The target was a DUF177 domain-containing protein from Helicobacter.

Target sequence: MRLEMKKIGTHAKPFTCHLDRMELEGQVSRVGSKLYLVEGRLHGVLSVPCALSGTIFDKPISQDLRLLVFDGIYKPTKAQEPIYLENGLCMETMDVVESLDGCIDLEALLDSEVQSIQADYHYLPNS

Starting minibinder sequence: DELLRLRFKRNLSMFRRAAYALGDSEGLREVYRLRRRFRDNPDDPDARREIARELEELRERARRRYGEESTAAIQLEWALEMIEELL

All structures and binding effects below came from computation, not measurement.

## Variant 1

The starting design, which served as the running best, received R10A, R29K and Y32R. Binder R10 had grazed the target's Q80, R29 had hydrogen-bonded to Q115 and rested against A119, and Y32 had hydrogen-bonded to S112 while lying along Q115 and S116. Predicted affinity was severely compromised. No reliable binding mode emerged, and the mutations could not be judged separately.

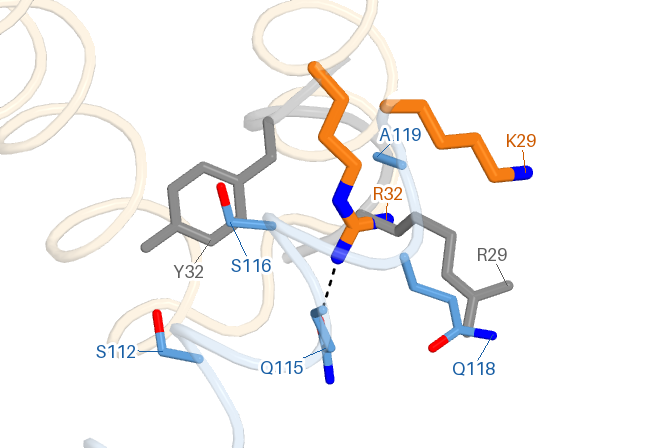
Y32R and R29K near the target's S112, Q115 and A119, with old side chains gray, new ones orange and target residues blue. In every panel, a dashed line is a polar contact in that particular model; only those that persist from model to model count as bonds in the text.

## Variant 2

R17I replaced a first-helix arginine that lay against the target's Y74 and hydrogen-bonded to its backbone. With this mutation, affinity was expected to decrease sharply. The complex could not be modelled with confidence. Isoleucine has no side-chain hydrogen-bond donor, and nothing else had been changed that might compensate.

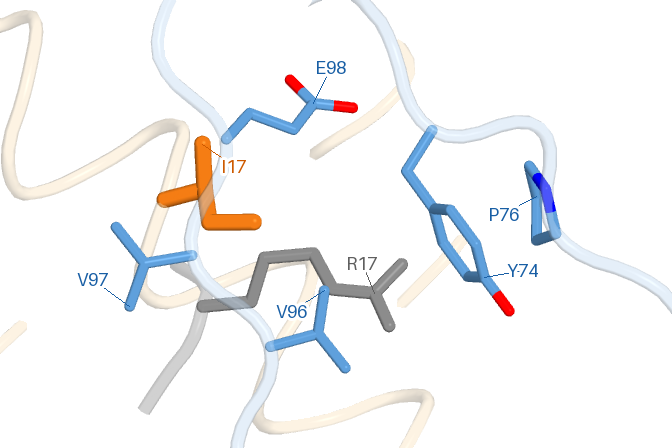
R17I beside the target's Y74, P76 and E98.

## Variant 3

R10L, Y20F and L28V were combined. Besides R10's glancing contact with the target's Q80, Y20 had rested on V97, A108 and L109, and L28 on S112 and Q115. The prediction was a steep decline from the running best. The binder's placement was uncertain, so the lost charge, missing hydroxyl and shorter side chain all remained possible causes.

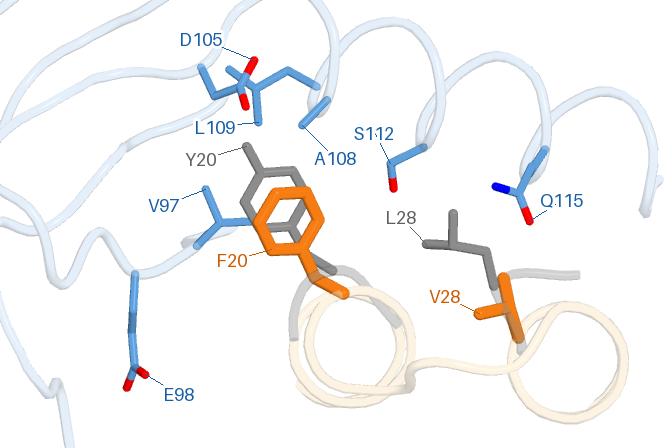
Y20F and L28V near the target's V97, L109, S112 and Q115.

## Variant 4

R39Y removed a second-helix arginine that formed a salt bridge with the target's D120. When it was applied, predicted binding weakened greatly. The tyrosine made no lasting contact. Binder R36 paired with D120 instead, apparently without making up for the missing positive charge at position 39.

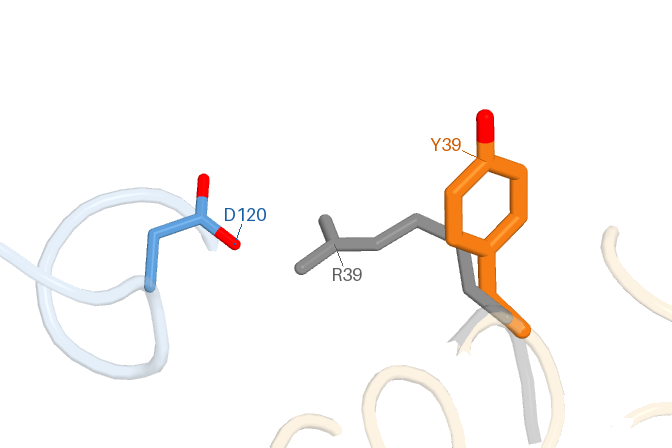
R39Y and the target's D120.

## Variant 5

R10Y alone changed the first-helix arginine that brushed the target's Q80. It left the design a much weaker binder in the model. No dependable pose was found. So light a contact did not explain the loss, but arginine's charge or reach may have mattered, consistent with the earlier variants that replaced it.

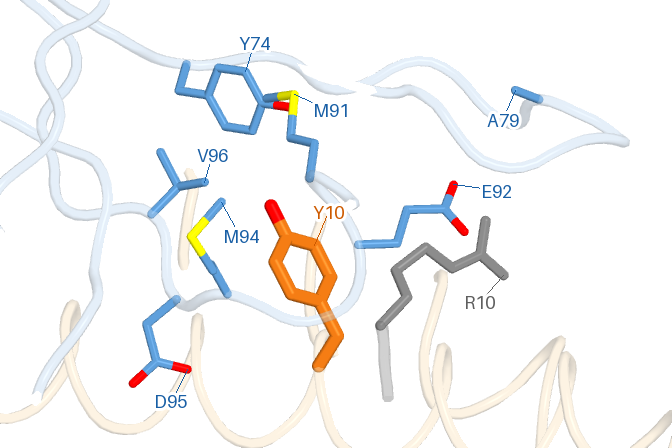
R10Y near the target's A79, E92 and D95.

## Variant 6

R16K, R17I and Y20M altered the first helix together. R16 had formed salt bridges with the target's D95 and E113, R17 had held Y74, and Y20 had covered V97, A108 and L109. Bearing these substitutions, the binder was predicted to bind far less strongly. Its position was unresolved. R17I alone had done likewise, so little could be inferred about the other two.

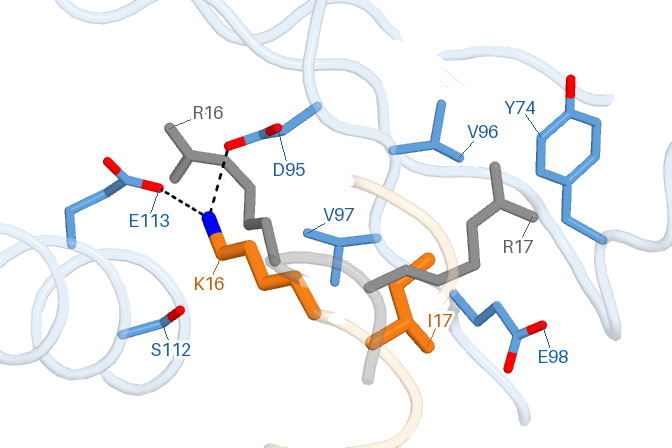
R17I and R16K near the target's Y74, D95 and E113.

## Variant 7

R35H changed a second-helix arginine that hydrogen-bonded to the target's S116. Computed affinity was heavily compromised. No trustworthy complex was obtained. Histidine is shorter and mostly neutral, so lost reach or charge near the acidic target surface may have mattered more than that particular bond.

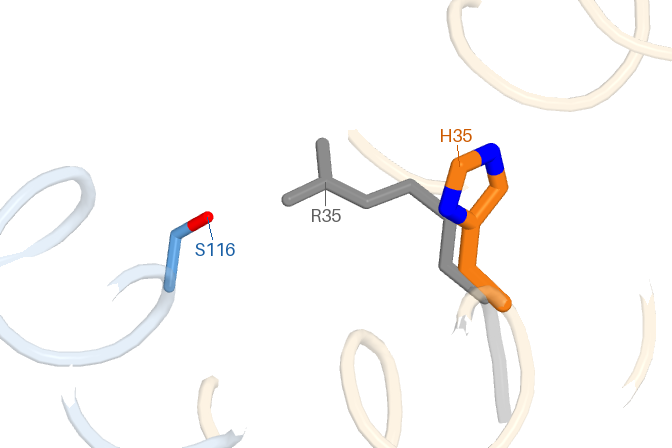
R35H and the target's S116, with the variant laid onto the earlier design's pose.

## Variant 8

R10N, Y32H and R36Y were introduced together. R10 had skimmed the target's Q80, Y32 had engaged S112, Q115 and S116, and R36 had hydrogen-bonded to the A119 backbone while leaning on Y121. Affinity was expected to fall steeply. The model settled on no convincing arrangement, and the share of each mutation was unknown.

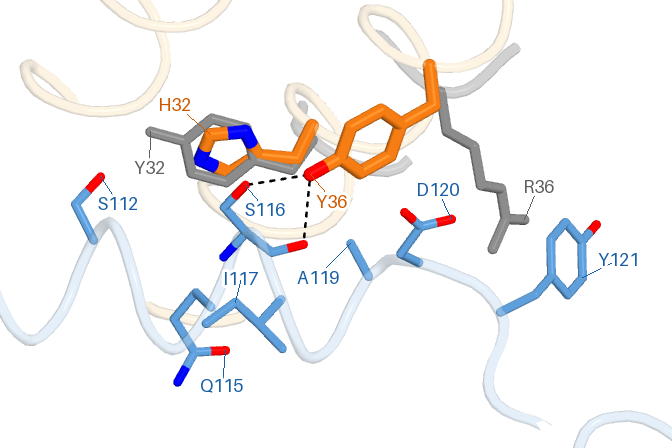
R36Y and Y32H near the target's S112, S116, A119 and Y121.

## Variant 9

This variant carried L6W, R36H and Q75D. Binder L6 had lightly touched the target's E92 and T93, R36 had held A119 and Y121, and Q75, in the fourth helix, had hydrogen-bonded to E98. A large decline from the running best was predicted. W6 rested against the target's E92, while H36 contacted S116 and A119 and hydrogen-bonded to D120. Binder D75 placed a negative charge near the target's E98, a plausible source of repulsion, although it was not tested alone.

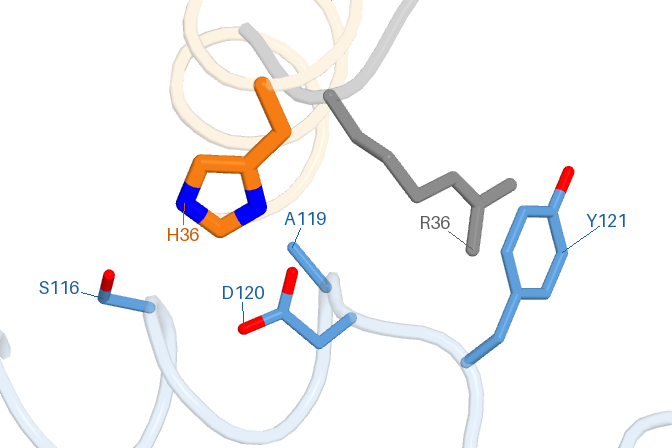
R36H near the target's S116, A119, D120 and Y121.

## Variant 10

R39I replaced the binder's salt-bridge partner for the target's D120. With it, modelled binding weakened. Isoleucine found no steady contact, and the hydrogen bonds from binder R35 and R36 to the target's S116 and A119 disappeared. As with tyrosine, an uncharged side chain seemed a poor match for the aspartate.

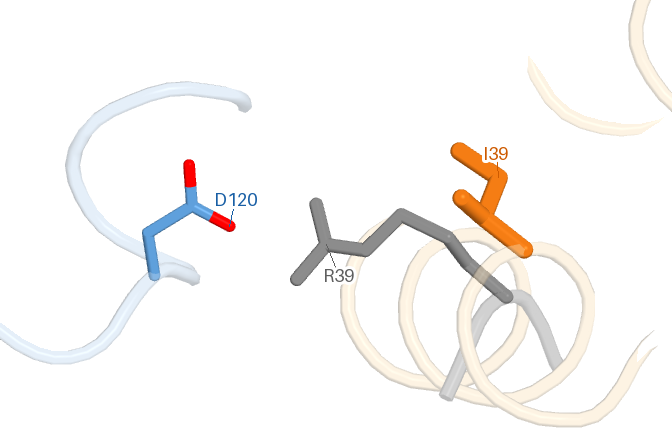
R39I and the target's D120.

## Variant 11

R16K, R35M and R36E changed the arginines that engaged, respectively, the target's D95 and E113, its S116, and its A119 and Y121. They left the design a far weaker predicted binder. No binding mode was credible. Removing one positive charge and reversing another near the target's D120 may have contributed, but neither change was isolated.

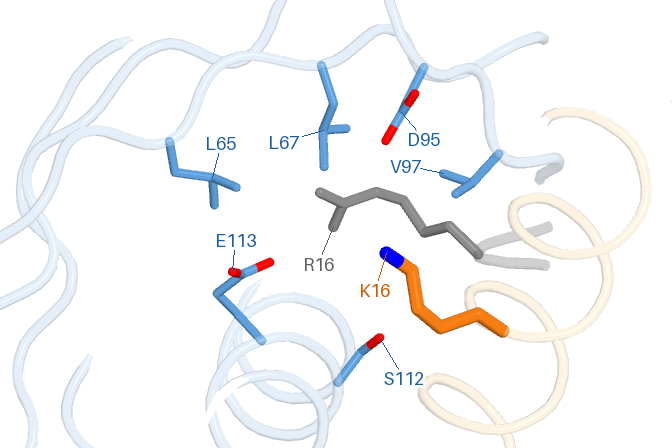
R16K near the target's D95 and E113, with the variant laid onto the earlier design's pose.

## Variant 12

R29M replaced a second-helix arginine that hydrogen-bonded to the target's Q115 and touched A119. Bearing this substitution, the binder was predicted to bind more strongly. Methionine settled against the target's Q118 and A119, and binder R36 gained a hydrogen bond to Y121. A flexible, nonpolar side chain probably suited this uncharged patch of helix better than a charged one. The variant became the running best.

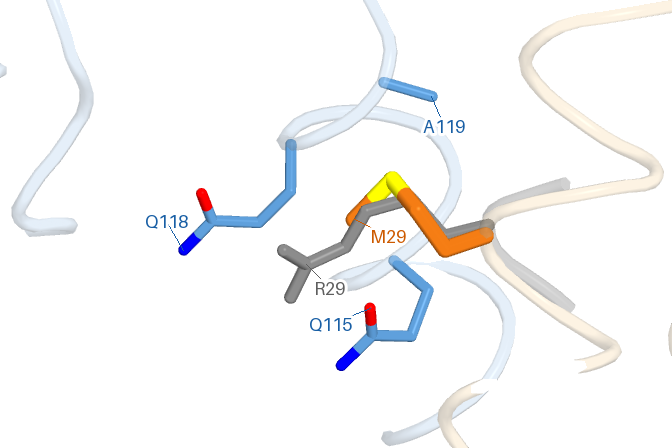
R29M beside the target's Q115, Q118 and A119.

## Variant 13

L28E was added to the R29M design, replacing a leucine that lay against the target's S112 and Q115. Predicted affinity was badly compromised. The glutamate only grazed Q115, and the binder shifted, losing the contacts of its R10 and M14 with the target's T77 and P76. A carboxylate was probably costly to bury where leucine had fitted.

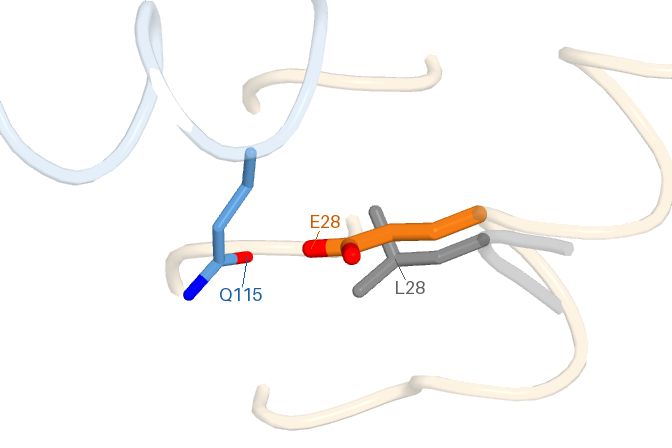
L28E and the target's Q115, with the old binder laid onto the variant's pose.

## Variant 14

R16K, R17I and Q75R were made in the R29M design. There, R16 touched the target's L67 and paired with D95 and E113. R17 lay against Y74 and P76, hydrogen-bonded to the Y74 and V96 backbones, and paired with E98, to which binder Q75 also hydrogen-bonded. Affinity was expected to increase, and this variant became the running best.

K16 kept the salt bridges and touched the target's V97, I17 stayed against Y74 and P76, and binder R75 formed a salt bridge with E98. R75 may have taken over the charge pairing from R17, which would explain why isoleucine was tolerated here but not earlier. The background also differed by R29M, however, and no single mutation could be credited.

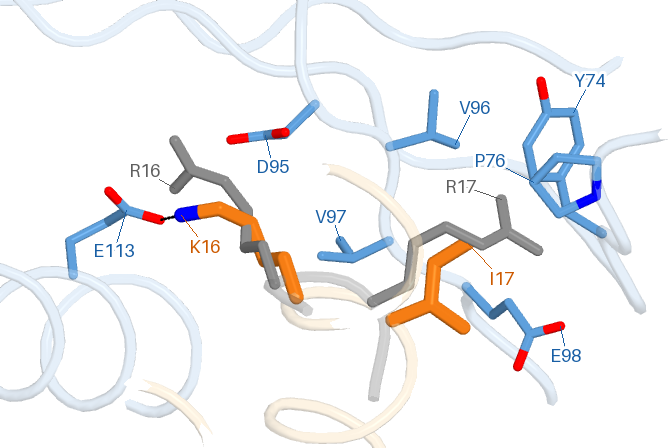
R16K and R17I near the target's Y74, P76, D95 and E113.

## Variant 15

W78Q replaced a fourth-helix tryptophan that covered the target's I73, Y74 and K75. The prediction was a decline from the running best. Glutamine made no persistent contact, and binder M14 and I17 also lost their hold on the target's loop at Y74 and P76. The broad aromatic ring probably helped seat that loop against the binder.

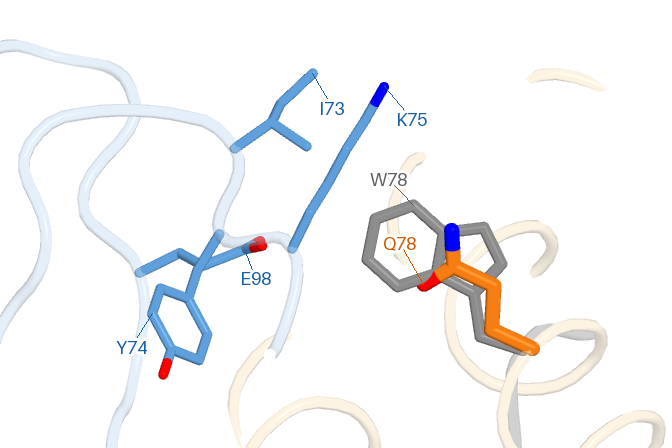
W78Q beside the target's I73, Y74 and K75.

## Variant 16

K9Q changed a first-helix lysine that only brushed the target's E92. When it was applied, predicted binding strengthened. Glutamine lay against the target's E92 and M94 and hydrogen-bonded to D95 and the M94 backbone. Its amide, which can both donate and accept hydrogen bonds, probably fitted this loop better than the longer lysine. The mutation was kept.

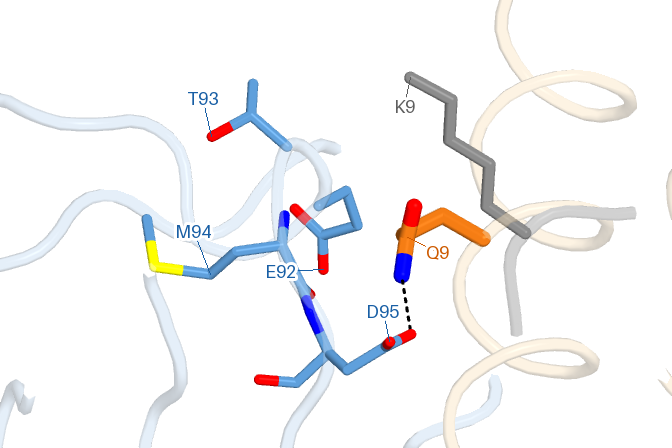
K9Q beside the target's E92, M94 and D95.

## What the predictions favored

The best design overall carried K9Q, R16K, R17I, R29M and Q75R. It was predicted to bind far better than the starting design, with a confidently modelled interface.

Final sequence: DELLRLRFQRNLSMFKIAAYALGDSEGLMEVYRLRRRFRDNPDDPDARREIARELEELRERARRRYGEESTAAIRLEWALEMIEELL

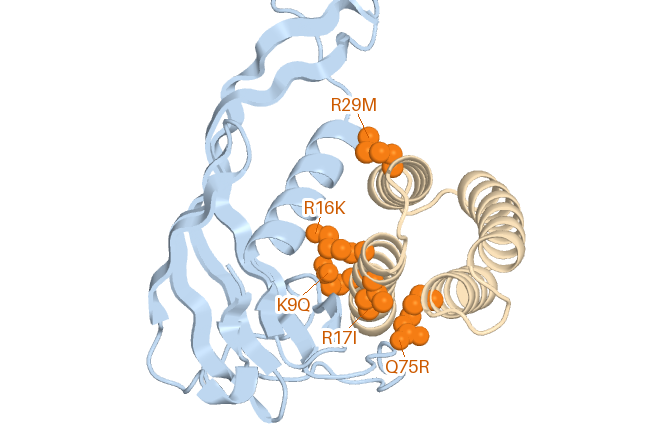
The final complex, with the target pale blue, the binder pale orange and side chains differing from the start as orange spheres.

The predictions favored positive side chains facing the target's acidic residues. In the final model, binder R10 paired with E92, K16 with D95 and E113, R35 with D95, R39 with D120, and R75 with E98. Binder Q9 supplied hydrogen bonds to the target's M94 and D95.

Nonpolar side chains were favored elsewhere: binder W78 on the target's I73–K75 loop, and L28 and M29 along its Q115–A119 helix. Isoleucine at binder position 17 was favored only alongside K16, M29 and R75. Binder Y20, Y32 and R36 combined close packing with hydrogen bonds, although none was mutated alone.

The changes to avoid, by these predictions, were replacing the arginines at binder positions 10, 35 or 39 with uncharged residues, exchanging W78 for a smaller polar residue, and placing an acid at position 28 or, less certainly, at 36 or 75.